Tuning a minibinder against a THUMP domain-containing protein

Let's begin with a tyrosine. It sits on a strand of our target, a THUMP domain-containing protein from Vulcanisaeta, and offers a binder both a backbone to pair with and a ring to lean against.

Here is the target, possibly one domain of the full protein: MSIERAMDILRKYPLCNHCLGRLFARLGTGLDNEERGRAIKDYLLMRIHERILNEGLSDELLNDIKALAMSGHEPSIKFLSNMGINVSPVKCYVCGDNIFTRLNEWADNIANSLRSLGIEFRSFRLGSKVPLDILSRELSITTEFNVSSAESIKREINRELGKRVSAILGVPFNREEPDVEVVIDINTGSVETQVMPIYILARYRKVHRLVNGEGR

And here is our 68-residue starting minibinder: RMYRYKVQVKSDDDELEFEFETPNVLSKDEMRKVGQEILDDFIEEVLKRIEDEDDFEIFFMLKMKRIR

Modelled complex:
């Protein structure tokens, strides 16, 4: 899917940089989603400005800059303000601006909950419960615009929180065999922790055979 | 405050389930150490009962988790 399709999406749905960036997660391997979303909006504004310089201002081009500004793109807001047009951004259609603005707060709460276990651990796994309406709104966009390779919002939340909690505690997250698990409810902010169960397997055989001179 | 753990130990023909409490939360390493001791005792008892049998193969499994 072309980056130009981002303008089509933004015309219908105001998206924060995180939520826009996830739709194009295959592009710009070194960028995180917030950086990618911002870069896309910067590119779109520059393309629109180039068209204005070549063709003159039209209602279509003006409405596209307004859509960028509505999504919270500060350069677009300033561009319109210099023309005497004031646009107030609206909340992100997917996350409502209520998730990525709270990552540090939640990471502190999660780290405190894990410390309160009162035990040493060498790794943790982090998961989240994301409200169904948020997941549904994300699915609606990916279905409408045929975005088959978007990164899920849950995966971004888990990664961004895992990084922050890992930095606070000094232990890695999401290892194959975690010592502890933590789950945060994005809607309530509640945190649940547990020490992972252990399993021990053993096999005993009694056989009589000759193998390289060894027995039993 | 006491923390409660459930232990399940089984082989092909034998099964044992019980709970125990401890004043401190056990780390995964501590659970594994305690669990290995329990499993070793269970294995010894099972193997003693069948020591006179000819060829055999037996699988053992222990699961331990905190329940309170």
């Amino acid at each position: 899917m072309s980056i130009e399709r981002a303008m089509d999406i933004l015309r219908k749905y105001p998206l924060c940089n995180h939520c826009l960036g996830r739709l194009f997660a295959r592009l710009g391997t070194g960028l995180d989603n917030e950086e990618r979303g911002r870069a896309i909006k910067d590119y779109l504004l520059m393309r629109i400005h180039e068209r204005i310089l070549n063709e003159g201002l039209s209602d279509e081009l003006l409405n596209d800059i307004k859509a960028l500004a509505m999504s919270g793109h500060e350069p677009s807001i300033k561009f319109l303000s210099n023309m005497g047009i004031n646009v107030s951004p609206v909340k992100c259609y997917v996350c409502g601006d209520n998730i990525f603005t709270r990552l540090n707060e939640w990471a502190d709460n999660i780290a405190n909950s894990l410390r309160s276990l009162g035990i040493e651990f060498r790794s943790f796994r982090l998961g989240s419960k994301v409200p169904l309406d948020i997941l549904s709104r994300e699915l609606s966009i990916t279905t409408e615009f045929n975005v088959s390779s978007a990164e899920s919002i849950k995966r971004e939340i888990n990664r961004e929180l895992g990084k922050r909690v890992s930095a606070i505690l000094g232990v890695p997250f999401n290892r194959e065999e975690p010592d502890v698990e933590v789950v945060i409810d994005i809607n309530t902010g509640s945190v649940e922790t547990q020490v992972m169960p252990i399993y021990i397997l053993a096999r005993y055989r009694k056989v009589h055979r000759l193998v390289n001179g060894e027995g039993r | 405050r006491m923390y409660r753990y459930k232990v399940q130990v089984k082989s092909d023909d034998d099964e044992l389930e019980f709970e125990f409490e401890t004043p401190n939360v056990l780390s995964k390493d501590e659970m594994r150490k305690v669990g290995q001791e329990i499993l070793d005792d269970f294995i010894e008892e099972v193997l003693k009962r069948i020591e006179d049998e000819d060829d055999f193969e037996i699988f053992f499994m222990l699961k331990m988790k905190r329940i309170r």

Every structure and binding outcome here is a computational estimate, with no measurement behind it.

That tyrosine is Tyr204. The binder's third strand pairs with the target's backbone from Ile198 to Lys206, while its first helix covers target Ile198, Ile200 and Tyr204. Each design makes one swap in the best design so far.

We start with F59L, which leaves the ranking about where it was. On the binder's third strand, phenylalanine and leucine both rest against target Arg203, so the aromatic ring appears dispensable.

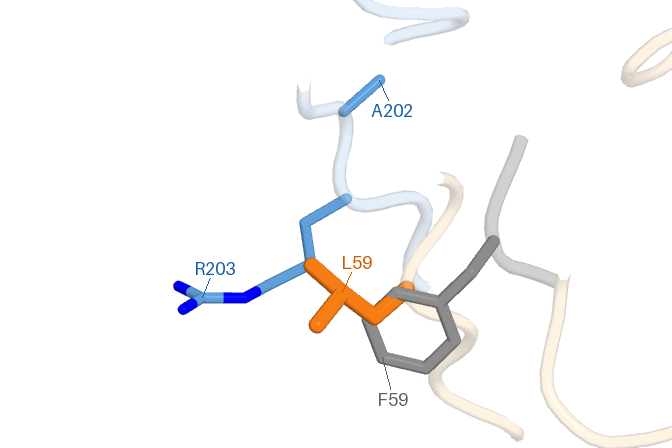
F59L, with the old side chain in gray, the new one in orange, and target Ala202 and Arg203 in blue. In every panel, a dashed line is a polar contact in that particular model; the text follows the consensus of the predictions, so the two can differ.

K65Q, farther along that strand, also ranks about level. Glutamine keeps lysine's contact with target Pro197, suggesting that this contact needs no charge. Elsewhere, binder Arg32 comes close to the similarly charged target Arg122.

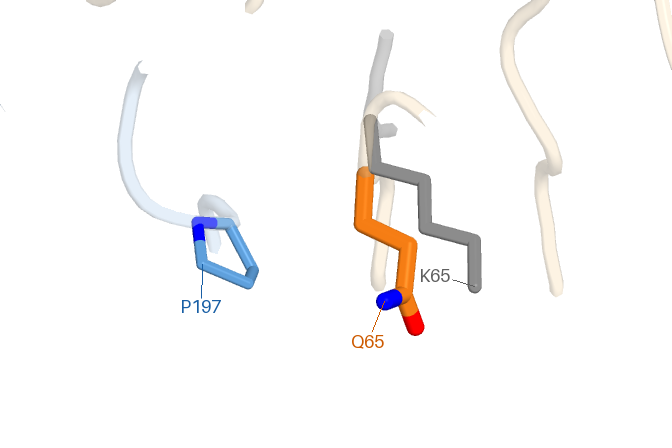
K65Q beside target Pro197.

In the first helix, Q36R makes no real difference. Both side chains lie against target Ile200, presumably through the carbon stem they share.

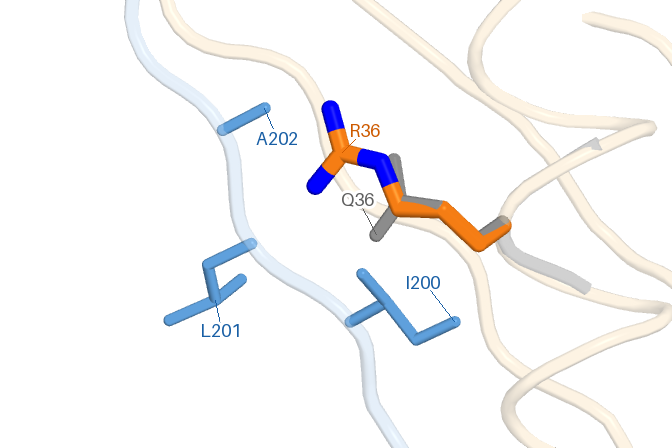
Q36R near target Ile200, Leu201 and Ala202, with the old binder laid onto the new pose.

Back on the third strand, F56V ranks alongside the start. Valine keeps the backbone hydrogen bond to target Lys206 but loses phenylalanine's packing there. Binder Asp54 and Asp55 gain hydrogen bonds to target His208 and Lys206, respectively, while binder Ile43 and Phe60 leave target Tyr204, with Phe60 settling against target Ala202. Gains and losses may cancel.

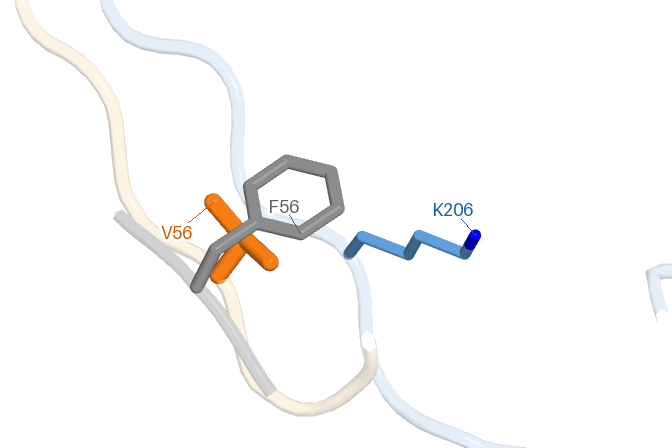
F56V at target Lys206, with the old binder superimposed on the new pose.

Next door, E57D leaves the standing unchanged. The shorter aspartate gives up glutamate's packing against target Arg203, but keeps the salt bridge to it and the contact with target Arg205. Binder Phe56 also picks up target Tyr204 and Arg205. Either acid seems to suit this basic patch.

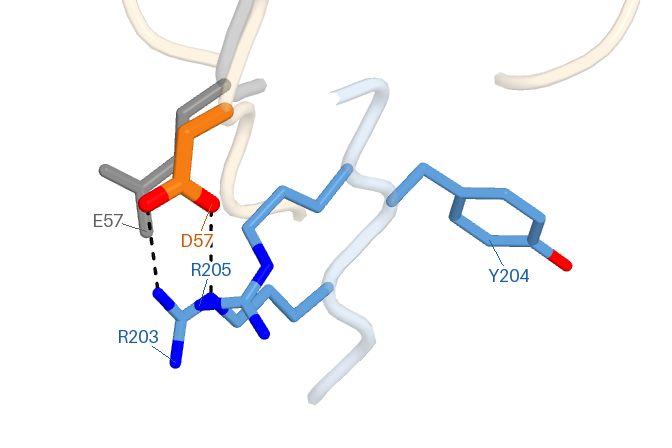
E57D with target Arg203, Tyr204 and Arg205.

With I58Q, the ranking again holds steady. Glutamine retains isoleucine's backbone hydrogen bond to target Tyr204, although binder Ile43 and Phe60 lose touch with that tyrosine. The surviving strand pairing may be why a polar residue is tolerated.

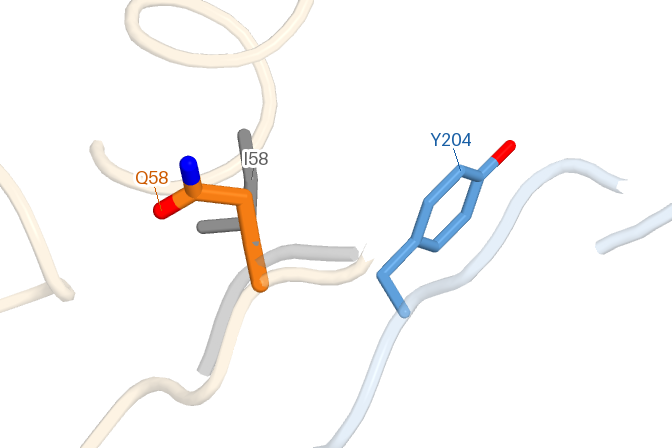
I58Q opposite target Tyr204.

K63E reverses a charge on the same strand and comes out about even. Glutamate lies against target Tyr199, as lysine does, and adds a hydrogen bond to it. An extra hydrogen bond need not pay, perhaps because water can satisfy the same groups.

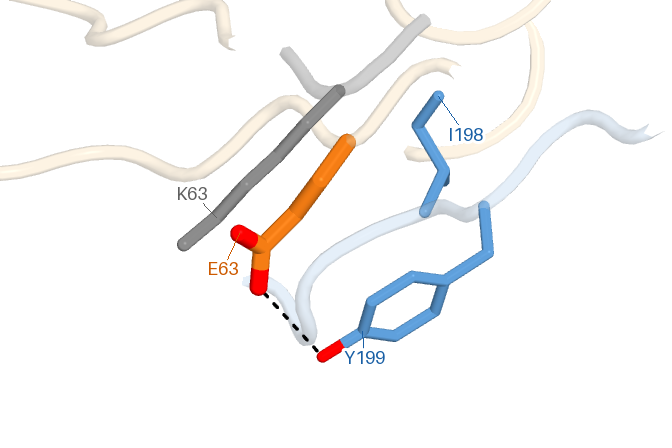
K63E alongside target Ile198 and Tyr199.

S27N, in the loop before the first helix, ranks neither higher nor lower. Serine and asparagine are both small and polar, and both touch target Ile119.

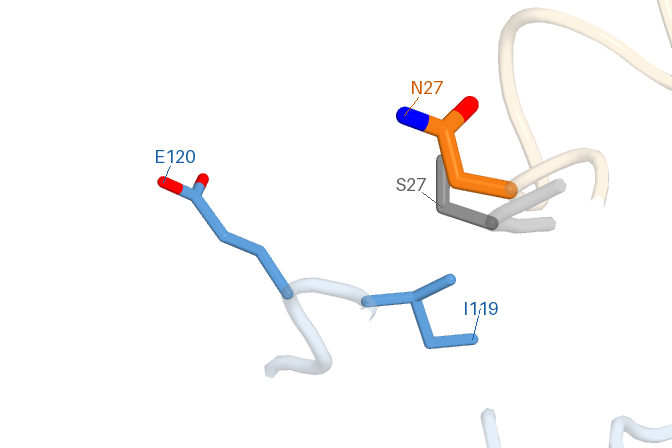
S27N near target Ile119 and Glu120.

We return to binder position 59 with F59M, and the result is roughly a tie. Methionine meets target Arg203 just as phenylalanine and leucine do, so various hydrophobic shapes seem to serve.

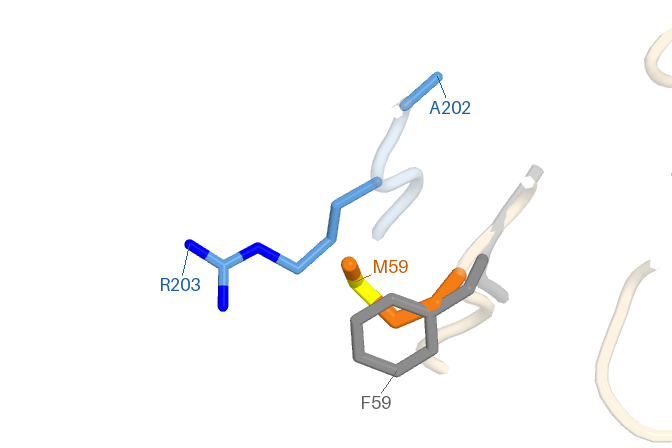
F59M next to target Ala202 and Arg203.

M61V scarcely moves the ranking. Valine, a branched residue well suited to strands, preserves methionine's contact with target Leu201, so the extra length appears unnecessary. The starting sequence remains the best design so far.

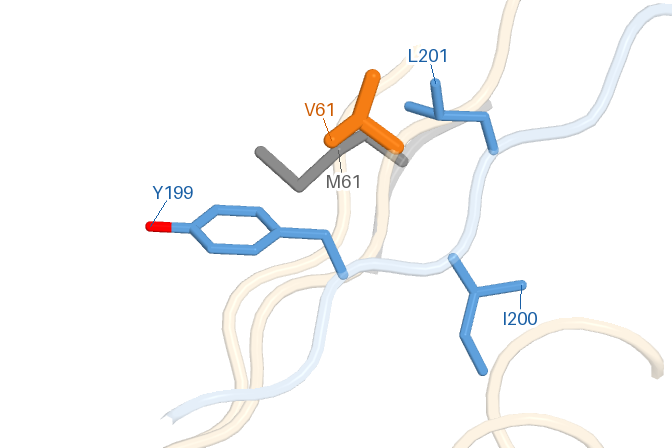
M61V with target Tyr199, Ile200 and Leu201.

R66Q, toward the end of the third strand, ranks higher. Arginine only grazes target Leu117, whereas glutamine settles against target Ile119. Binder Val25 shifts from Ile119 to target Glu120 and gains a backbone hydrogen bond to target Arg122, and binder Tyr3 hydrogen-bonds to Glu120. Meanwhile, binder Asp29 loses its salt bridge to Arg122, and binder Arg32 leaves target Ile198. A shorter, neutral side chain may let this target loop fit more closely, though no single contact clearly explains the gain. We carry R66Q forward.

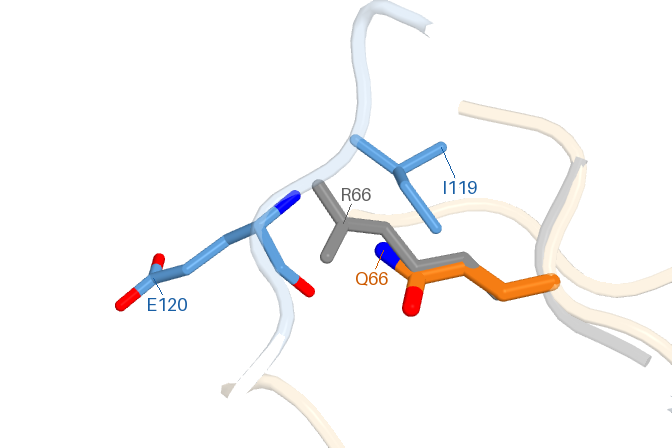
R66Q by target Ile119 and Glu120, with the old binder overlaid on the new pose.

On that background, D55H, in the loop before the third strand, ranks about the same. In the best design so far, aspartate touches target Val207 and His208 and hydrogen-bonds to the His208 backbone. Histidine keeps only the Val207 contact, suggesting that the others contribute little.

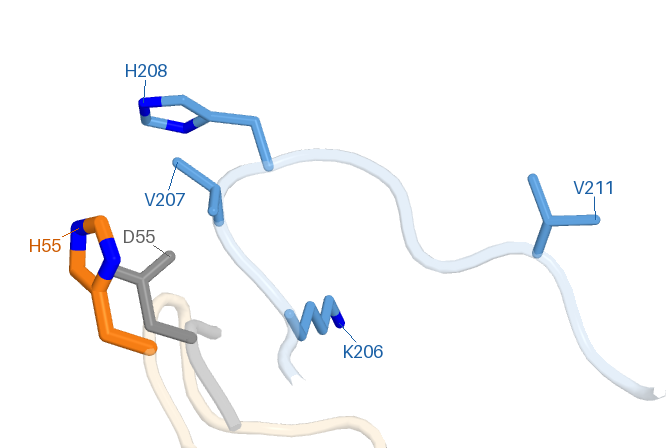
D55H among target Lys206, Val207, His208 and Val211.

D55S likewise stays level. Serine gives up aspartate's contacts and merely brushes target Lys206. The contacts don't explain why that costs nothing. Aspartate stays.

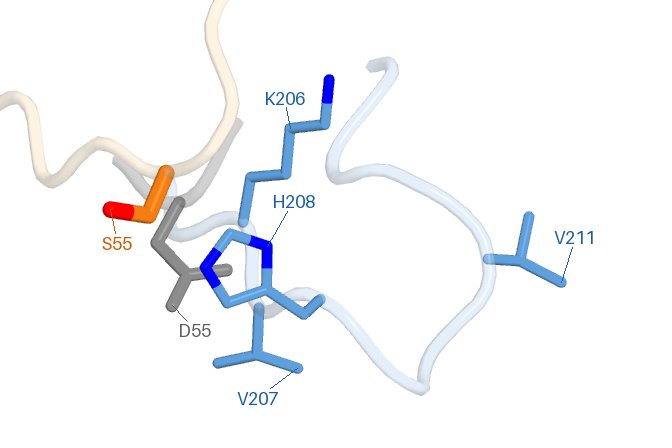
D55S among target Lys206, Val207, His208 and Val211.

Now K28R, in the first helix, and this design ranks higher. Lysine lies against target Asp179 and Ile198 and hydrogen-bonds to the backbone of target Met196. Arginine instead rests on target Glu177 and Met196, forms a salt bridge with Glu177, and hydrogen-bonds to the target backbone at Pro178, Met196 and Pro197. The charge is unchanged, so the likely advantage is arginine's broad tip, which donates hydrogen bonds in several directions. K28R joins R66Q.

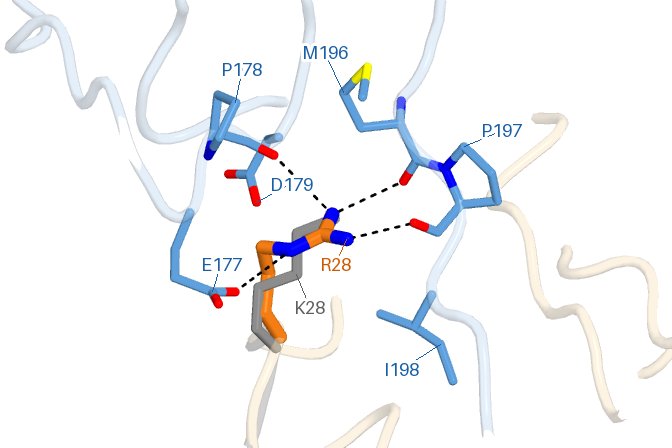
K28R with target Glu177, Pro178, Asp179, Met196, Pro197 and Ile198.

R68P, at the binder's C-terminus, places higher than the best design so far. Arginine hardly reaches target Gly118 and Ile119, while proline nestles against both. Binder Gln66 adds packing against target Glu120 and a hydrogen bond to its backbone, and binder Asp54 meets target His208. Binder Tyr3 loses its hydrogen bond to Glu120, and binder Lys65 leaves target Val195. Proline's compact, rigid ring may steady the tail against the target loop. We keep this swap too.

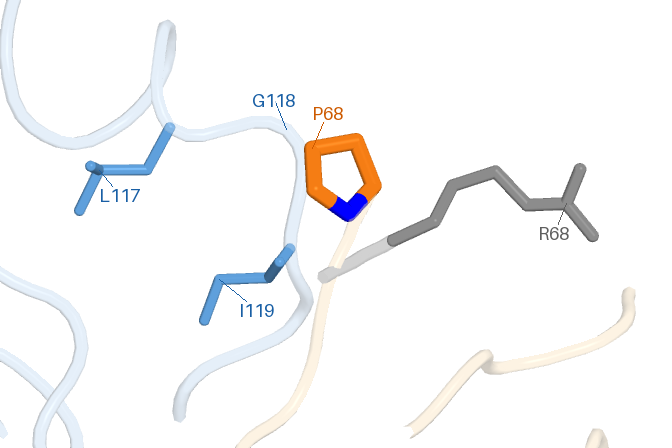
R68P beside target Leu117, Gly118 and Ile119.

The overall best is therefore K28R/R66Q/R68P. It ranks far higher than the start, and its interface is predicted with confidence.

Its sequence is: RMYRYKVQVKSDDDELEFEFETPNVLSRDEMRKVGQEILDDFIEEVLKRIEDEDDFEIFFMLKMKQIP

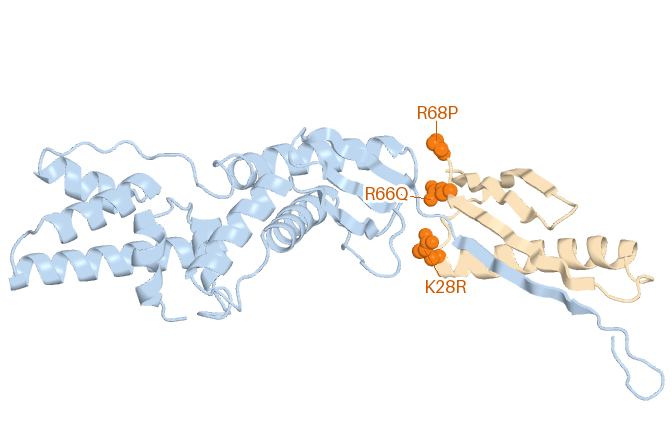
The whole final complex, with the target pale blue, the binder pale orange, and side chains that differ from the start as orange spheres.

So what does this target want? The predictions favor a binder strand whose positions 56, 58, 60, 62 and 64 pair with the target backbone, with hydrophobic side chains such as binder Met31, Leu39, Leu47, Phe60, Leu62 and Met64 covering target Ile198, Ile200 and Tyr204. Either acid at binder position 57 can partner target Arg203, and positions 59 and 61 accept each hydrophobic alternative tried.

The predicted gains lie at one end of that pairing, among the target's loops. There the binder does best with arginine at 28, reaching target Glu177 and nearby backbone, and with glutamine at 66 and proline at 68, fitting against target Gly118 through Glu120. No swap ranks clearly lower, so advice on what to avoid is tentative: the predictions argue against leaving long, loosely engaged arginines at 66 and 68, and against treating lysine and arginine as interchangeable at 28.